User: The target is 6-carboxy-5,6,7,8-tetrahydropterin synthase from Curtobacterium.

Target sequence: MKHSLTRSFRFEAAHVLPWHRGKCSRLHGHSYRLEVTITGPLDVNGIVTDFGEIRQIVDAHVVQVLDHTYLNDRFDNPTVELVASWVFETLEPHLRGLTSVRMWETADSSVAVHR

Starting nanobody, numbered sequentially: QVQLQESGGGLVQAGGSLTLSCAVSGLIFSDYKMGWFRQAPGKEREFVAAINVKTGSTYYTDSVKGRFTISRDNAKNTVFLQMNSLKPEDTAVYYCAAGLLFVKLPFSSGEAYNYWGQGTQVTVSS

Modelled complex:
Amino acid sequence: MKHSLTRSFRFEAAHVLPWHRGKCSRLHGHSYRLEVTITGPLDVNGIVTDFGEIRQIVDAHVVQVLDHTYLNDRFDNPTVELVASWVFETLEPHLRGLTSVRMWETADSSVAVHR
Amino acid sequence: QVQLQESGGGLVQAGGSLTLSCAVSGLIFSDYKMGWFRQAPGKEREFVAAINVKTGSTYYTDSVKGRFTISRDNAKNTVFLQMNSLKPEDTAVYYCAAGLLFVKLPFSSGEAYNYWGQGTQVTVSS
């Protein structure tokens, strides 16, 4: 039997998508929500992984890096899809059992990256 | 899973040559930049060479220009580092690294790379 754990994080960032035909072609910001899901069997202590460890890793490698930044300084084409891909790959070497990353740009629109 | 596996390290006399290989699995190779970094005992890891897998553009640190050549074989998902005219100062553990191309950090920056191999030892004797 496998269990999945999910933790949520938030960060504020701005971006521009110049090729876009809508308002995203102008500089704008989002309050991004990020969900990180770890899946695996229980260990000898009955947990998949420590929630505090997940928080520390995601804060250090993702939230502190992206929060209050202009995403186009770091990424050529910072769509929520590509940024989510970067988040997944940034976390994967540090989080055994990482199965998905989900990001929201708005309250009702999200993208998920699965391995 | 993403895996980077270096091979081809060893002991060689000064003036000699070695070819390092890095076999890559678990990613879409053409979406990545691939880099070689090295770390000598007691020193910080330093950039050696990188290649844009999509375009083939290459980048080298000054101390290896003209002696080292990075290349790739997209059919085999493999990156190579041909090291010629080796010097004792080239002695180090050599690491292969992969990072997404859309990340704007310089190819010479270790922060641009999310996946790292275990390293292979290169020792150049006098």

Model: All structures and effects on binding here are a model's predictions, not measurements.

User: Which direction does binding move with p.Tyr115Thr?

Model: Sharply downward, by prediction. The binder's Tyr115, in the CDR3 loop, rests against the target's Glu89, Glu92 and Pro93 and hydrogen-bonds to its Glu92 and Arg115. The threonine variant has no reliable pose, probably because so short a side chain cannot span that patch.

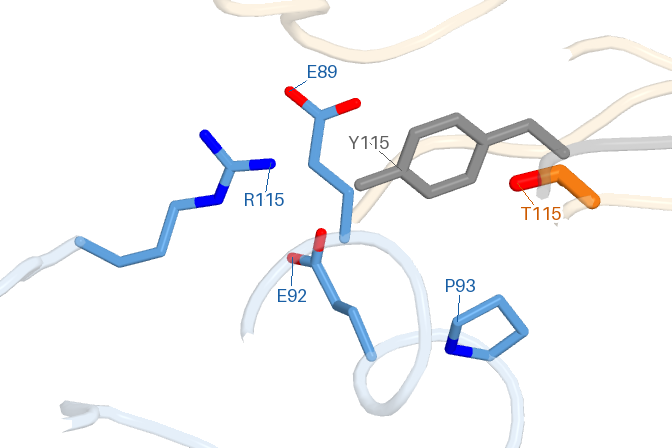
The p.Tyr115Thr swap near target Glu89, Glu92, Pro93 and Arg115, with the old side chain gray, the new one orange and target residues blue. The close-ups each come from a single predicted structure, whose polar contacts are dashed; the text goes by what most predictions agree on, which may be fewer bonds.

User: Does the binder bind the target better with p.Phe102Leu?

Model: No, predicted binding is worse. Phe102 in CDR3 nestles against the target's Phe75, Leu82 and Trp86, and forms a backbone hydrogen bond with its Asp76. Leucine leaves the docking uncertain, suggesting that hydrophobicity alone cannot replace the flat ring.

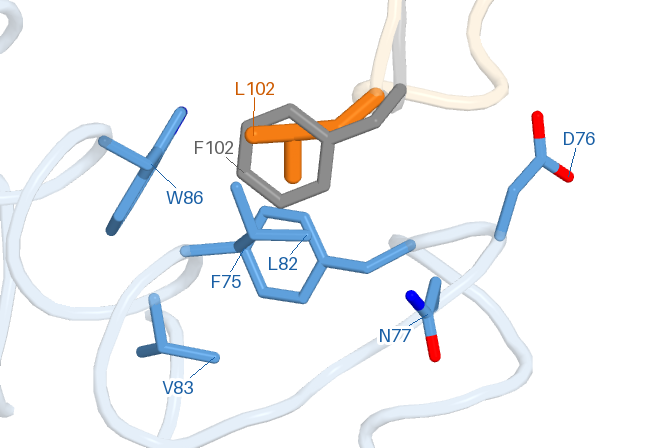
The p.Phe102Leu swap near target Phe75, Leu82 and Trp86.

User: Say what p.Thr55Asp does to the interaction with the target.

Model: Nothing notable; the modelled interaction holds. Neither residue at this CDR2 position keeps a steady contact with the target, which may be why the added charge is tolerated. The swap is not kept.

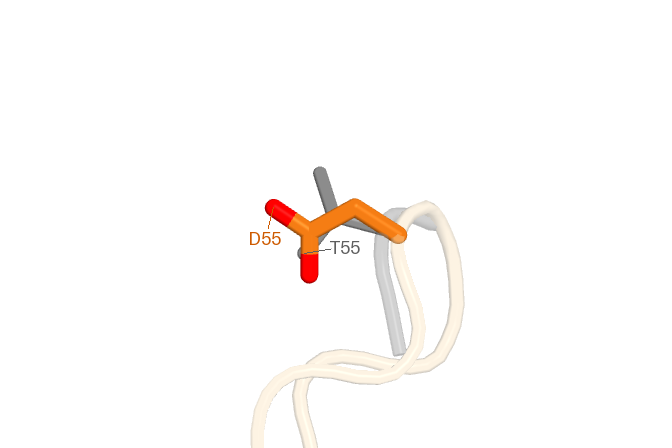
The p.Thr55Asp swap, with no target residue close enough to draw.

User: Which way does binding go with p.Leu100Phe + p.Leu105Ile?

Model: Downward, in the model. Both lie in CDR3. Leu100 leans on the target's Glu89, whereas phenylalanine lies against its Ser85 and Trp86 instead. Binder residue 105 only grazes target Arg74 either way. Losing the Glu89 contact may matter, but this candidate cannot separate the swaps.

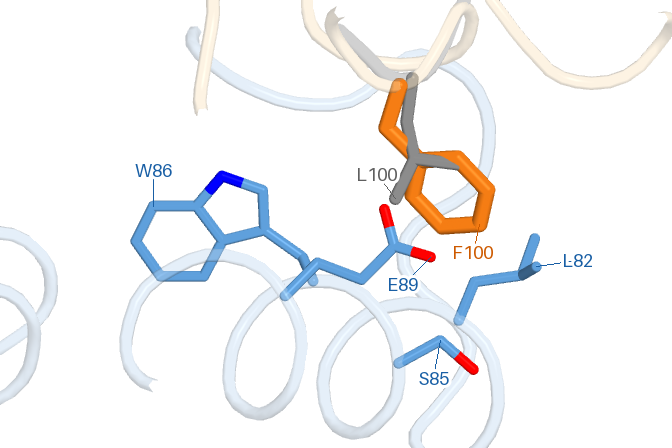
The p.Leu100Phe swap near target Ser85, Trp86 and Glu89.

User: Is binding better with p.Leu100Tyr + p.Tyr115Trp?

Model: No, it is predicted to be far worse. Both original residues touch the target's Glu89, and with both enlarged, no dependable pose emerges. Crowding is plausible, as is the loss of the binder's Tyr115 hydroxyl, though neither swap can be blamed alone.

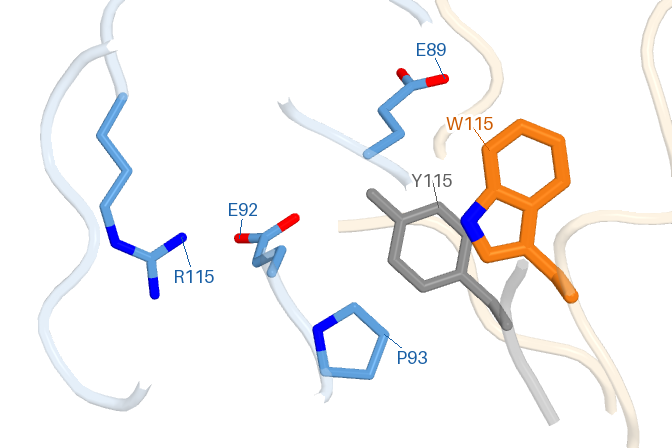
The p.Tyr115Trp swap near target Glu89, Glu92, Pro93 and Arg115.

User: What does p.Val103Arg do to the interaction?

Model: It greatly loosens the predicted interaction. Val103 in CDR3 sits against the target's Phe75, and with arginine the model cannot place the binder confidently. A long, charged side chain probably suits that nonpolar spot poorly.

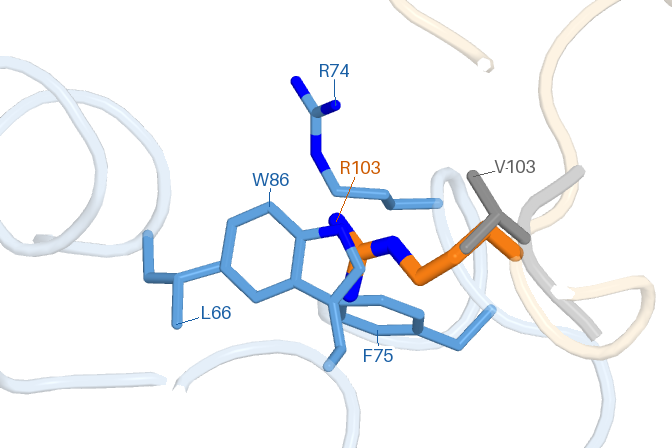
The p.Val103Arg swap laid onto the earlier design's pose, near target Arg74, Phe75 and Trp86.

User: Where does binding move with p.Asn114Trp?

Model: Steeply downward, as computed. Asn114 in CDR3 lies against Glu89 on a target helix. The tryptophan variant finds no convincing pose, perhaps because its rigid double ring is too bulky there.

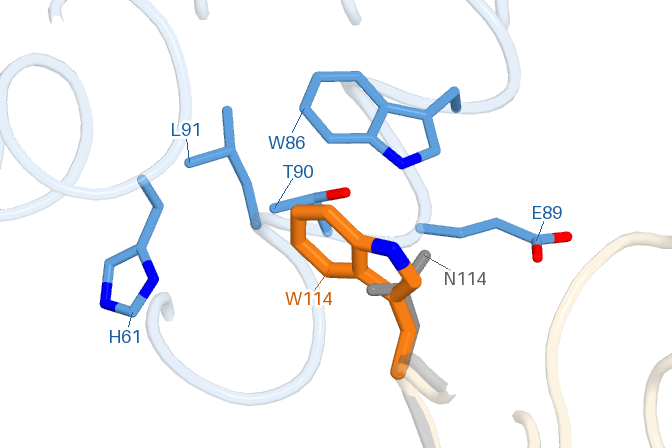
The p.Asn114Trp swap laid onto the earlier design's pose, near target Trp86, Glu89 and Thr90.

User: Does p.Val103Asp improve binding?

Model: No, modelled binding is much worse. Valine's contact with target Phe75 gives way to an unsettled pose. Since both charges fare badly, the likely problem is burying a charge against that ring.

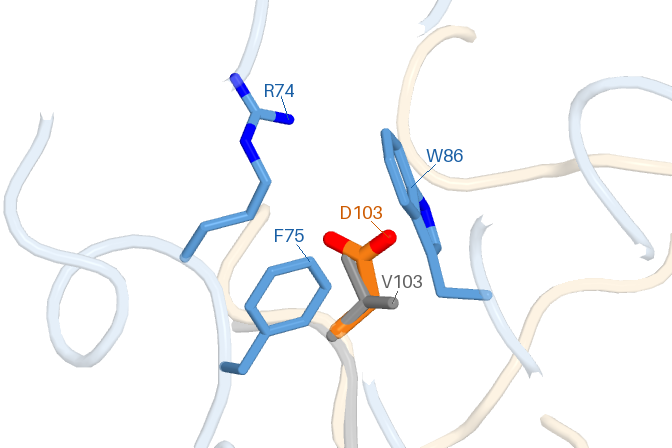
The p.Val103Asp swap laid onto the earlier design's pose, near target Arg74, Phe75 and Trp86.

User: Say how p.Phe102Val affects the interaction.

Model: It is expected to loosen it severely, more than leucine does. No trustworthy pose remains. Valine is smaller still, so it presumably fills even less of the space among the target's Phe75, Leu82 and Trp86.

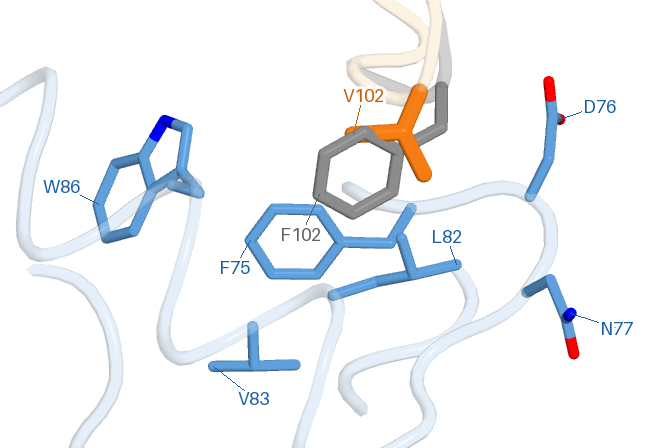
The p.Phe102Val swap near target Phe75, Leu82 and Trp86.

User: Which direction does binding take with p.Tyr115Met?

Model: Far downward, by prediction, and the binder's placement is uncertain. Methionine has more reach than threonine, but lacks tyrosine's ring to lay on target Pro93 and its hydroxyl for hydrogen bonding. The site seems to need more than length.

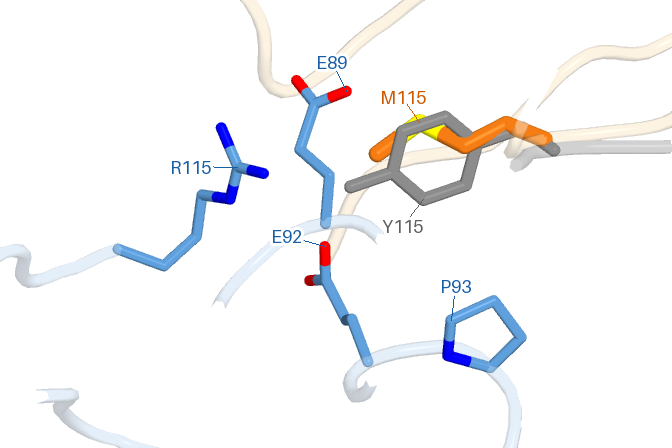
The p.Tyr115Met swap near target Glu89, Glu92, Pro93 and Arg115.

User: Does the binder hold the target better with p.Leu101Ile?

Model: No, about the same in the model. Leu101 in CDR3 only brushes the target's Asp76, and isoleucine makes no lasting contact, so little seems at stake. The starting design remains the running best.

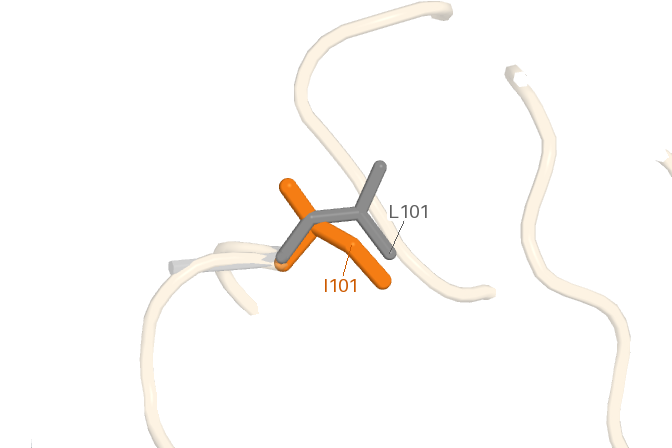
The p.Leu101Ile swap, with no target residue close enough to draw.

User: Say what p.Asn114Gln does to the interaction.

Model: It tightens the predicted interaction. Glutamine keeps the contact with target Glu89 and also reaches its Thr90. Elsewhere, the binder's Leu100 now touches target Trp86, and its Glu111 forms a salt bridge with target Arg74. One extra methylene on a flexible amide may let CDR3 settle more snugly. This candidate becomes the running best.

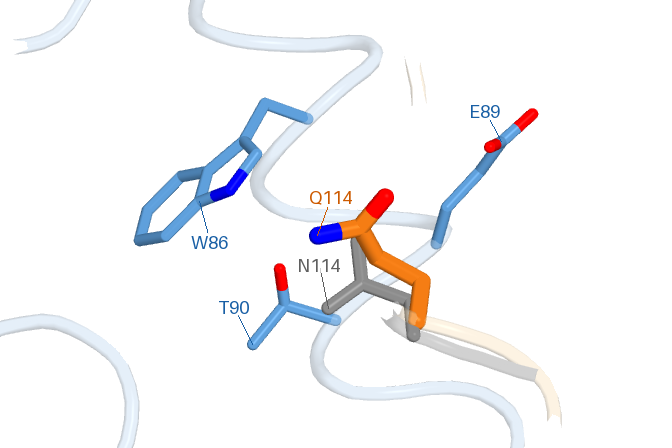
The p.Asn114Gln swap near target Trp86, Glu89 and Thr90.

User: From there, which way does binding move with p.Lys104Leu + p.Gln114Trp?

Model: Sharply downward, as modelled. Lys104 in CDR3 lies along the target's Arg74, Phe75 and Asp76, hydrogen-bonding to the backbones of its Asn72 and Arg74. Leucine has no side-chain donor, tryptophan replaces the amide beside target Glu89 and Thr90, and the pose becomes unreliable. Trp114 already fares badly alone, so the cost of losing lysine is unclear.

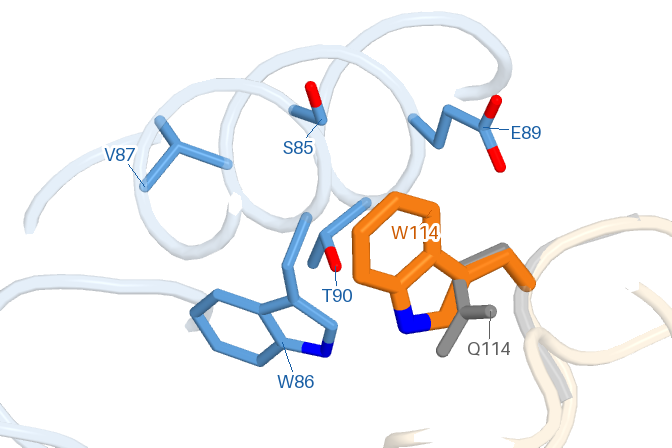
The p.Gln114Trp swap laid onto the earlier design's pose, near target Trp86, Glu89 and Thr90.

User: Does the binder bind better with p.Tyr32Arg?

Model: Yes, predicted binding is better. Tyr32 in CDR1 touches and hydrogen-bonds to the target's Glu89, while arginine forms a salt bridge with it. A positive charge likely complements that carboxylate better than a neutral hydroxyl does. This swap joins Gln114 in the running best.

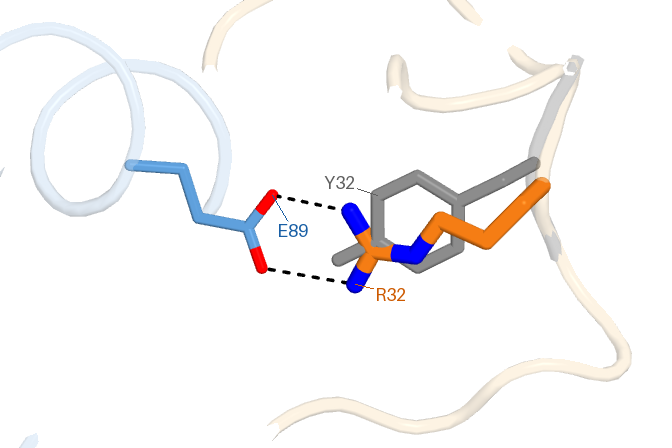
The p.Tyr32Arg swap near target Glu89.

User: What does p.Val53Asn + p.Phe102Tyr do to the interaction?

Model: The computed interaction tightens. Binder residue 53, in CDR2, has no steady target contact before or after. Tyr102 keeps the contacts with target Phe75 and Leu82 and the backbone bond to its Asp76. It stops packing against target Trp86 but gains hydrogen bonds to the backbone at Leu82 and Trp86. The added hydroxyl is a plausible cause, though neither swap appears alone. Both enter the running best.

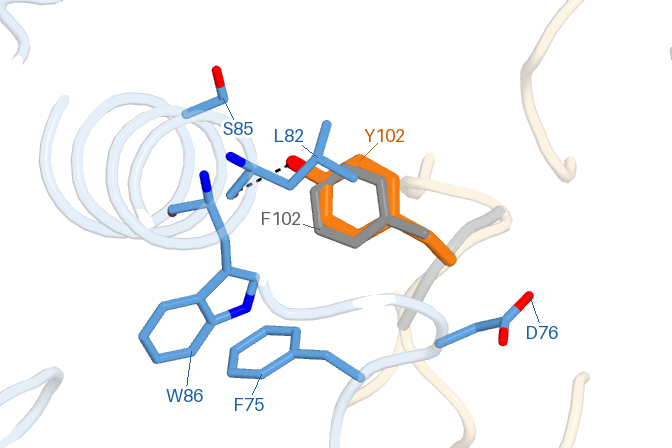
The p.Phe102Tyr swap near target Phe75, Asp76, Leu82 and Trp86.

User: Which direction does binding move with p.Tyr102Trp + p.Gln114Tyr?

Model: Far downward, by prediction. Trp102 keeps its links to target Asp76 and Leu82 but loses the contact with Phe75 and the bond to Trp86. Gln114 by now touches only target Glu89, whereas Tyr114 also meets Thr90 and Trp86, hydrogen-bonding to the latter. Those gains do not explain the drop; two larger rings may fit poorly, and either could be responsible.

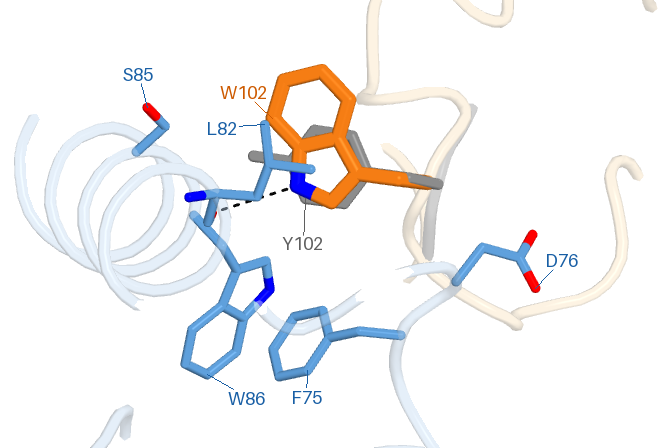
The p.Tyr102Trp swap near target Phe75, Asp76, Leu82 and Trp86.

User: Which design is best overall?

Model: The one carrying p.Tyr32Arg + p.Val53Asn + p.Phe102Tyr + p.Asn114Gln. It has a confidently modelled interface and is predicted to bind far better than the start.

Its sequence is: QVQLQESGGGLVQAGGSLTLSCAVSGLIFSDRKMGWFRQAPGKEREFVAAINNKTGSTYYTDSVKGRFTISRDNAKNTVFLQMNSLKPEDTAVYYCAAGLLYVKLPFSSGEAYQYWGQGTQVTVSS

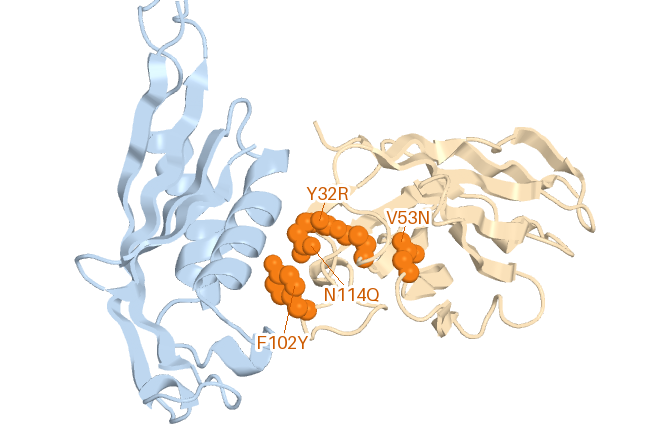
The whole final complex, with the target pale blue, the binder pale orange and side chains that differ from the start as orange spheres.

User: What does this target want from a binder?

Model: The predictions favor a CDR3 that covers two neighboring patches. Around the target's Phe75, Leu82 and Trp86, they favor a single aromatic ring at binder position 102, with tyrosine in the best design, and a small nonpolar residue at 103. Alongside, the binder's Lys104 bonds to the target backbone and its Glu111 pairs with target Arg74.

Around the target's Glu89, Glu92 and Pro93, they favor a positive arginine at binder position 32, a flexible glutamine at 114 and tyrosine's ring and hydroxyl at 115, with Leu100 linking the two patches.

They argue against smaller aliphatic residues at binder position 102, either charge at 103, tryptophan at 114 and replacing Tyr115. Larger rings at 100 and 102 are also suspect, though seen only in paired swaps. The swaps at 55 and 101, which make little or no contact, leave predicted binding about the same.